# Mutating a minibinder against a DUF503 domain-containing protein

The starting design is a 63-residue minibinder that meets its target, a DUF503 domain-containing protein from Actinomycetota, with an N-terminal loop and two helices. All structures and binding effects here are computed, and none is measured.

Target sequence: MSSGDGRVHFGVARVDLHLPGVDSLKGKRALLNRAKSALGNELGVSVAEVGEQERWQRAVLGVAVAASSATGVDRVLDRITAVLERDPRVVVLGRADLADTLDADASGLPPLP

Starting design: SRRRLRLKQLSEEQAKDVQRIVNEYMEEFGLEPVPPDFGTREEVIESVRRSMAEIAEYLAARR

Backbone model:
């Protein structure tokens, strides 16, 4: 099934977390797996751990999304913190967000299928 | 108010950080990641752009 107008709309967020109450790496892993699942299920994003692996109460998540419109990307990125903080064991300390759109001509990418 | 950065606004280090995040997703989808320590700032930004397009095409094909 072909899609869109040849444009790629995407976003990336780097999300710094505090995990108060975590007292082991095992507990951290379980909590982060739950958080990653919540983001995937609620928002349809891809999520990876990208920092602070050695600290029990800190984590950095990388989040990526692609959508059919720039507004769609913004809507998803805007919901990340609320989805994560439904779990009171997770506190968002800060974020760095990127959102952009690629034209097939400007990016050198092949045309959409 | 908070505004989102665009690719052309990224510093070299920010672009490398973004490529690392994008590489994790590429690996999850079986796509080939791109080493972020290669090239000029502009080349890293172009690599991010290409990587995101690849991910978007992968996701569209699975619809």
């Amino acid at each position: 099934m072909s899609s869109g107008d040849g444009r790629v709309h995407f976003g990336v967020a780097r999300v710094d977390l505090h995990l108060p109450g975590v007292d082991s790496l095992k507990g951290k892993r379980a909590l982060l797996n739950r958080a990653k699942s919540a983001l995937g299920n609620e928002l349809g994003v891809s999520v990876a751990e990208v920092g602070e692996q050695e600290r029990w109460q800190r984590a950095v998540l990388g989040v990526a999304v692609a959508a059919s419109s720039a507004t769609g990307v913004d809507r998803v990125l805007d919901r990340i913190t609320a989805v994560l903080e439904r779990d009171p064991r997770v506190v968002v300390l800060g974020r760095a967000d990127l959102a952009d759109t690629l034209d097939a001509d400007a990016s050198g990418l092949p045309p959409l299928p | 108010s908070r505004r989102r950065l665009r690719l052309k606004q990224l510093s070299e280090e920010q672009a490398k950080d973004v490529q690392r995040i994008v590489n994790e997703y590429m690996e999850e989808f079986g796509l080939e990641p791109v080493p972020p320590d290669f090239g000029t700032r502009e080349e890293v930004i172009e690599s991010v752009r290409r990587s995101m397009a690849e991910i978007a095409e992968y996701l569209a094909a699975r619809r």

The binder's loop runs along the target strand from Asp97 to Asp100, while its helices lie against the target's sheet, touching Phe10, Val12, Ala48 and Ala64, among others. Each mutant is built on and compared with the reference, the best design so far. Mutations are always in the binder.

## p.Arg4Lys + p.Glu24Tyr

Q: What happens with lysine at loop position 4 and tyrosine in the first helix?

A: Computed binding goes down. In the reference, Arg4 forms salt bridges with target Asp74, Asp78 and Asp97, and Glu24 rests on target Ala48. Lysine keeps the charge but may not bridge several carboxylates as arginine's broad tip can. The mutant cannot be placed reliably, so its contacts are unknown.

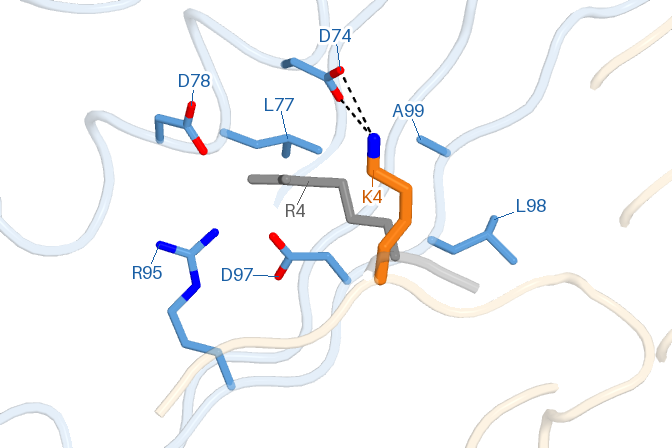
Position 4 in p.Arg4Lys near target Asp74, Asp78 and Asp97, with the old side chain gray, the new one orange and target residues blue. In every panel, a dashed line is a polar contact in that particular model; the description keeps to bonds found in a majority of the models.

## p.Lys8Gln + p.Leu10Lys

Q: Does it matter where the loop carries a lysine?

A: This pair is predicted to be very harmful. Lys8 only grazes target Asp100, whereas Leu10 lies against target Leu98. A charge beside that hydrophobic residue may be costly, but no dependable pose emerges to show it.

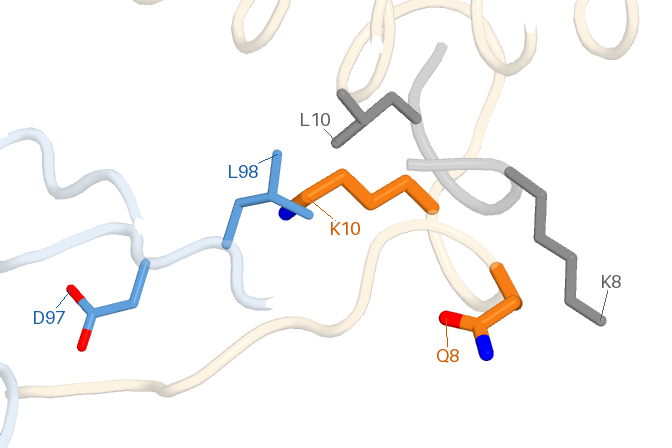
The p.Lys8Gln + p.Leu10Lys sites with target Asp97 and Leu98.

## p.Arg50Ser

Q: What does a small polar residue do at position 50 of the second helix?

A: The mutation is predicted to be harmless, with no clear gain. Neither arginine nor serine keeps in contact with the target, which probably explains the indifference. The reference stays.

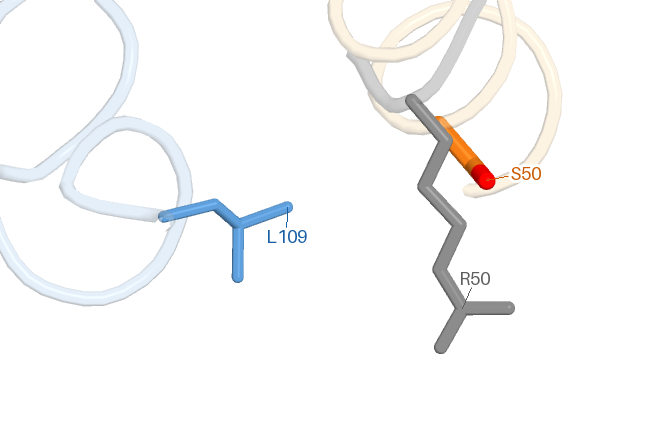
The p.Arg50Ser site with target Leu109.

## p.Arg2Glu + p.Arg6Leu

Q: How does the loop fare with less positive charge?

A: Computed binding is about unchanged. Glu2 removes a likely repulsion between Arg2 and target Arg95 but finds no partner. Leu6 leans on target Asp100 as Arg6 does, while binder Leu10 loses target Leu98. The pair is not kept.

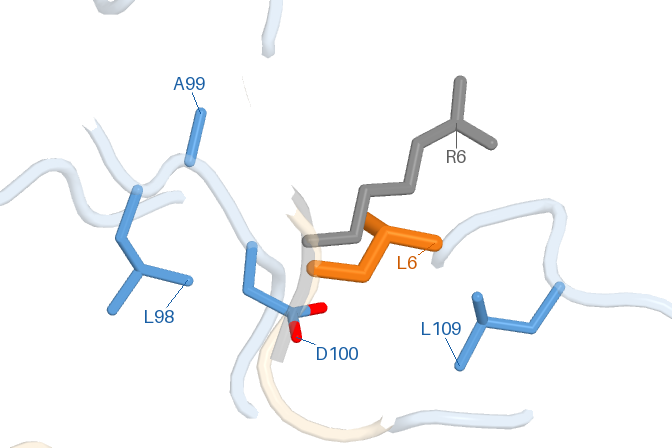
The p.Arg6Leu site with target Leu98, Ala99 and Asp100.

## p.Leu5Phe + p.Leu7Trp

Q: What if two loop leucines become aromatic?

A: Computed binding goes down sharply. Leu5 normally pairs its backbone with target Asp97 and Ala99, and Leu7 fits against target Phe10 and Leu98. Larger rings may crowd this arrangement, though the mutant's position is too uncertain to tell.

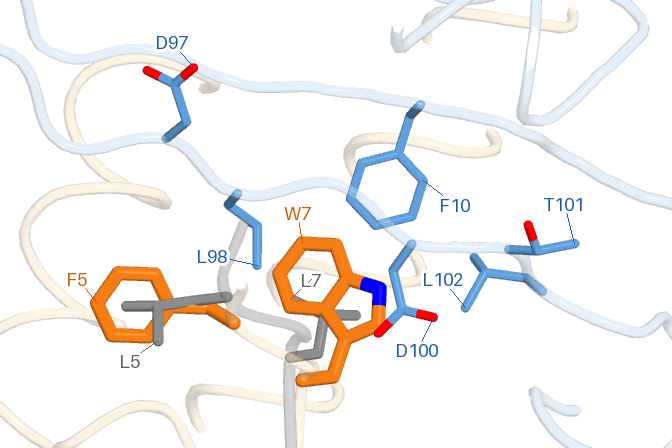
The p.Leu5Phe + p.Leu7Trp mutant laid onto the earlier pose, near target Phe10, Leu98 and Asp100.

## p.Tyr25Ile + p.Glu46Tyr

Q: What follows when the first helix loses a tyrosine and the second gains one?

A: Computed binding goes up greatly, making this the reference. Tyr25's hydrogen bonds to the backbone of target Ser46 and Ala64 give way to Ile25 packing against target Ala48, Gly62, Val63 and Ala64. Position 46 has no lasting contact before or after. Binder Phe29 now reaches target Ser46, and binder Arg49 forms a salt bridge with target Asp100. A compact hydrophobic residue may seat the helices better, although neither mutation is tested alone.

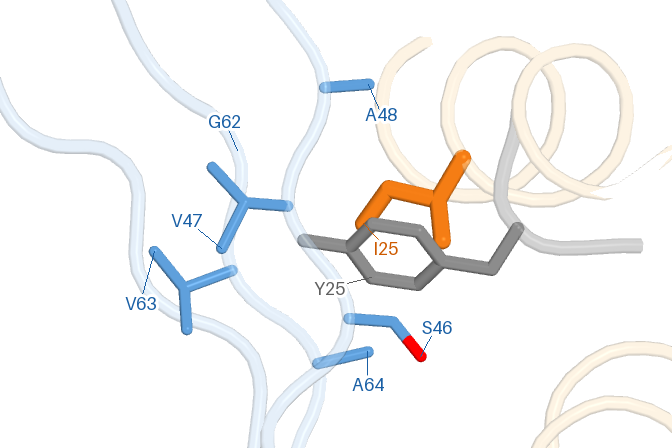
The p.Tyr25Ile site with target Ser46, Ala48, Gly62 and Ala64.

## p.Arg6Tyr + p.Ala53Gly

Q: How do a loop tyrosine and a glycine in the second helix perform?

A: They are predicted to be strongly harmful. Tyr6 adds target Ala99 to the existing Asp100 contact, and Gly53, like alanine, just brushes target Leu102. However, binder Leu7 loses target Phe10, and binder Ile55 loses target Ala64. Glycine may also destabilize the helix.

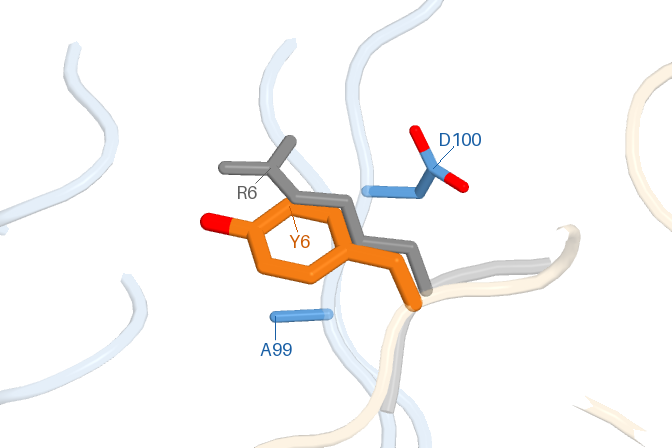
The p.Arg6Tyr site with target Ala99 and Asp100.

## p.Arg49Tyr + p.Met52Ala

Q: What comes of reshaping the second helix's contact face?

A: Computed binding goes down a long way. Tyr49 gives up the salt bridge to target Asp100, though it reaches target Leu109 and the Asp103 backbone. Met52 covers target Phe10, Val12 and Ala64, whereas alanine touches only Phe10. Leaving that hydrophobic patch underfilled is a plausible cause.

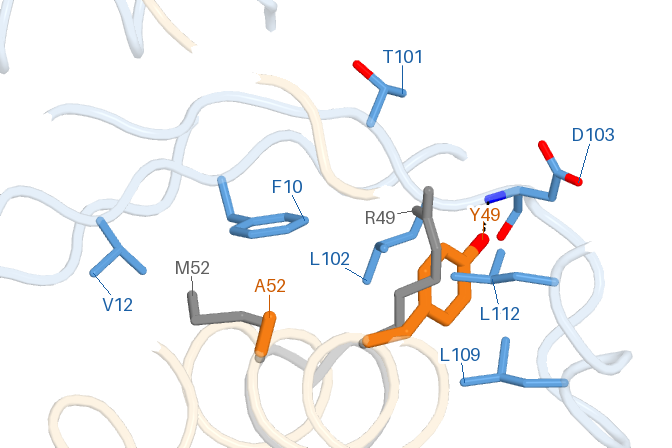
The p.Arg49Tyr + p.Met52Ala sites with target Phe10, Val12, Leu102 and Leu109.

## p.Leu5Met + p.Glu24Tyr

Q: What about methionine in the loop with tyrosine at position 24?

A: The combination is predicted to be harmful. Met5 retains the backbone pairing, and Tyr24 touches target Val50 as Glu24 now does. Binder Ile25 loses target Ala48 and Gly62, however, which suggests that the first helix sits less snugly.

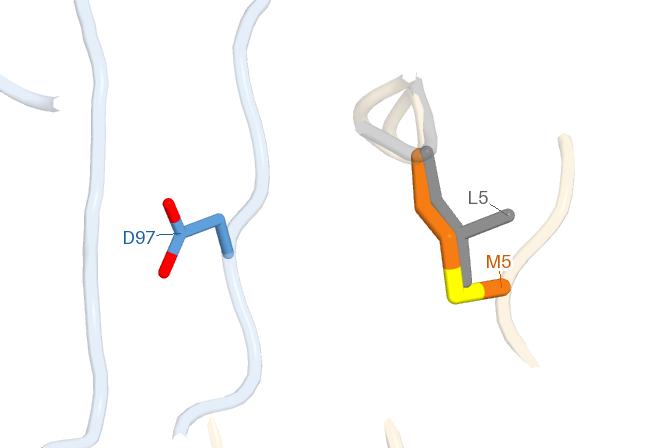
The p.Leu5Met site with target Asp97.

## p.Ile21Val + p.Ala56Leu

Q: What if one helix has a smaller hydrophobic residue and the other a larger one?

A: Computed binding goes down. Val21 keeps isoleucine's contacts with target Arg14 and Val50, and Leu56 presses on target Ala66 and Leu102, where alanine makes little contact. Binder Ile55 loses target Ala64, so the added bulk may displace the second helix.

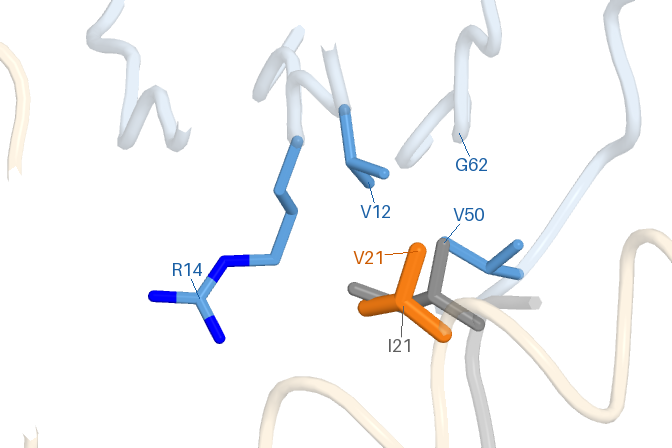
The p.Ile21Val site with target Val12, Arg14 and Val50.

## p.Arg4Leu + p.Lys8Arg

Q: What is the effect of leucine at position 4 and arginine at position 8?

A: A steep drop in computed binding. Leu4 touches target Asp97 and Leu98 but cannot form Arg4's salt bridges, and Arg8 finds no stable partner. Binder Arg6 and Leu7 also let go of target Asp100, as though the loop has lost its anchor.

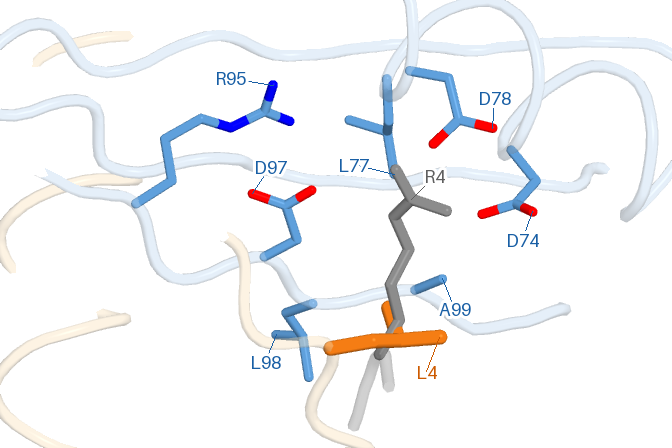
The p.Arg4Leu site with target Asp74, Asp78, Asp97 and Leu98.

## p.Leu5Lys + p.Arg49Lys

Q: How do lysines fare in the loop and the second helix?

A: They are predicted to be helpful, and the mutant becomes the reference. Lys5 keeps backbone bonding to target Ala99 but not Asp97. Lys49 stays against target Leu102 without arginine's bonds to target Asp100 and Thr101. These contacts do not explain the gain.

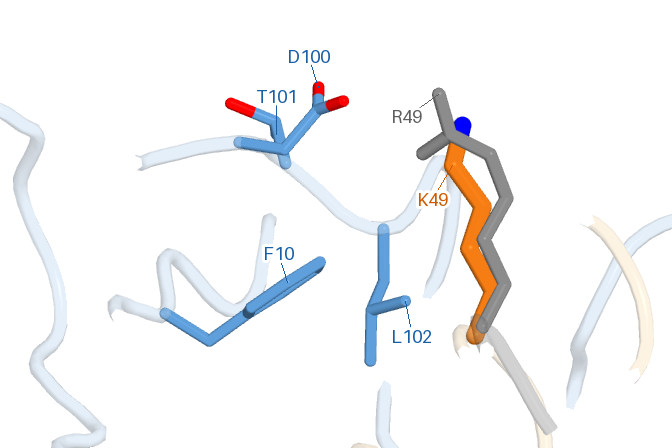
The p.Arg49Lys site with target Asp100, Thr101 and Leu102.

## p.Arg4Asn + p.Met52Lys

Q: What happens with asparagine at position 4 and lysine at position 52?

A: Computed binding goes down heavily, and no trustworthy pose results. Asparagine is short and neutral, so it cannot reproduce Arg4's salt bridges. Lysine brings a charge to where Met52 covers target Phe10 and Ala64. Either could be responsible.

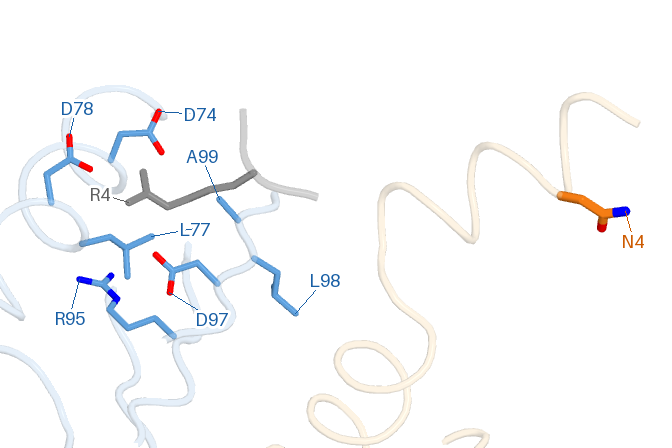
The p.Arg4Asn site, with the mutant laid onto the earlier pose, near target Asp74, Asp78 and Asp97.

## p.Arg6Leu + p.Glu24Val

Q: What do hydrophobic residues do at these two charged positions?

A: Together they are predicted to be very harmful. Leu6 still meets target Asp100 and Val24 still meets target Val50, so the contacts offer no explanation. Leu6 appeared earlier in a neutral mutant, which casts suspicion on valine, a weak helix former, although that reference was different.

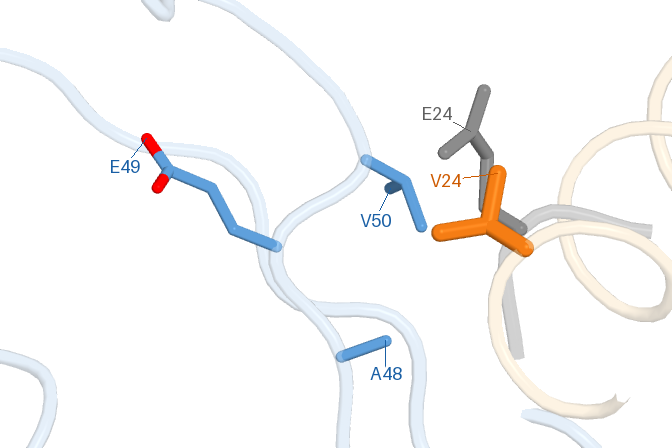
The p.Glu24Val site with target Ala48, Glu49 and Val50.

## p.Glu24Asp + p.Ala53Val

Q: How are two conservative swaps in the helices received?

A: Computed binding goes down. Asp24 remains against target Val50, and Val53, like alanine, hardly reaches target Leu102. Binder Tyr46 gains target Pro110, but binder Met52 loses target Ala64. Both new residues favor helices less than the old ones, which may contribute.

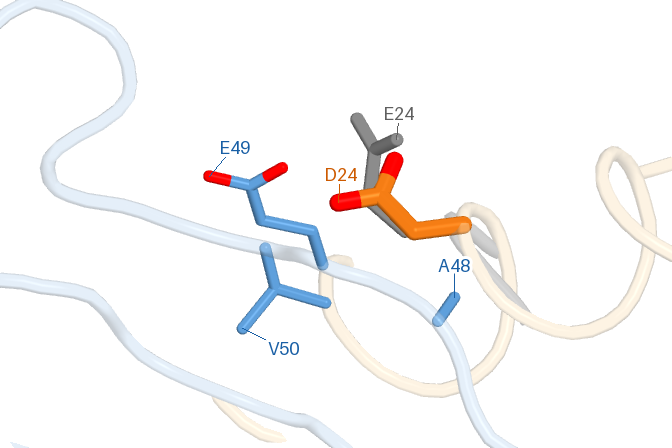
The p.Glu24Asp site with target Ala48, Glu49 and Val50.

## p.Leu59Gln

Q: What does a polar side chain do near the end of the second helix?

A: Computed binding goes up, and this mutant is now the reference. Leu59 simply touches target Val45. Gln59 hydrogen-bonds to target Ser46 and the backbone of Ala64 and Ala66, and lies against target Val65. Its amide can both donate and accept hydrogen bonds, which appears to suit these polar groups.

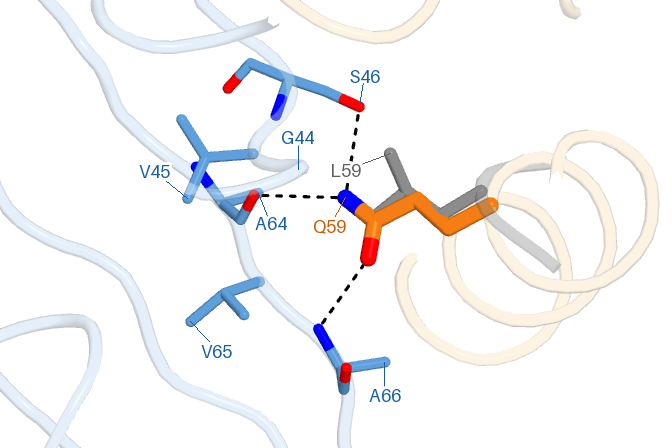
The p.Leu59Gln site with target Ser46, Ala64, Val65 and Ala66.

## p.Arg2Tyr + p.Glu24Pro

Q: What about tyrosine near the N-terminus and proline in the first helix?

A: The pair is predicted to be harmful. Tyr2 only skims target Arg95, where Arg2 has no regular contact, and Pro24 still touches target Val50. Binder Ile21 trades target Val50 for Gly62, which binder Ile25 loses, consistent with proline distorting the helix.

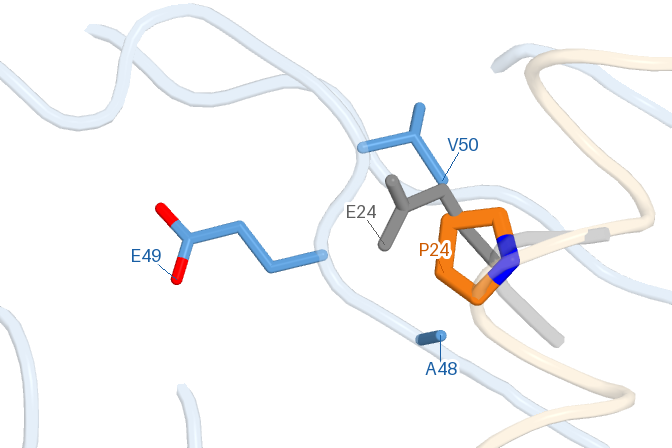
The p.Glu24Pro site with target Ala48, Glu49 and Val50.

## The final design

The best design carries p.Leu5Lys + p.Tyr25Ile + p.Glu46Tyr + p.Arg49Lys + p.Leu59Gln. Its computed binding is far above that of the start, and its interface is predicted with confidence.

Final sequence: SRRRKRLKQLSEEQAKDVQRIVNEIMEEFGLEPVPPDFGTREEVIYSVKRSMAEIAEYQAARR

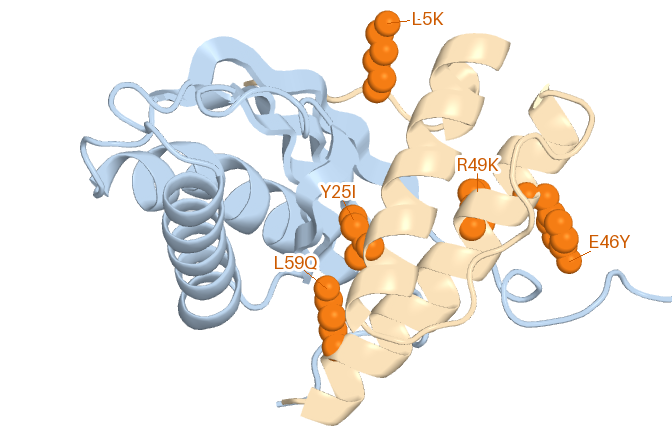
The final complex, with the target pale blue, the binder pale orange and side chains that differ from the start as orange spheres.

## What this target wants

In the binder's loop, the predictions favor Arg4 facing target Asp74, Asp78 and Asp97, backbone pairing at position 5, and Leu7 against target Phe10 and Leu98.

Across the sheet, they favor medium-sized hydrophobic side chains: binder Ile21 on target Val50, Ile25 on target Ala48 and Gly62 to Ala64, and Met52 on target Phe10 and Ala64. Beside target Ser46 they prefer a hydrogen-bonding amide, Gln59, the only gain traced to a single mutation. Binder Lys49 lies on target Phe10 and Leu102 without needing a salt bridge, and Tyr46 ends up bonded to the backbone of target Gly108.

The predictions argue against replacing binder Arg4 or Glu24, shrinking or charging Met52, putting aromatic rings at positions 5 and 7, and adding weak helix formers to the helices. Each warning rests on paired mutations, so the blame on any one residue remains an inference.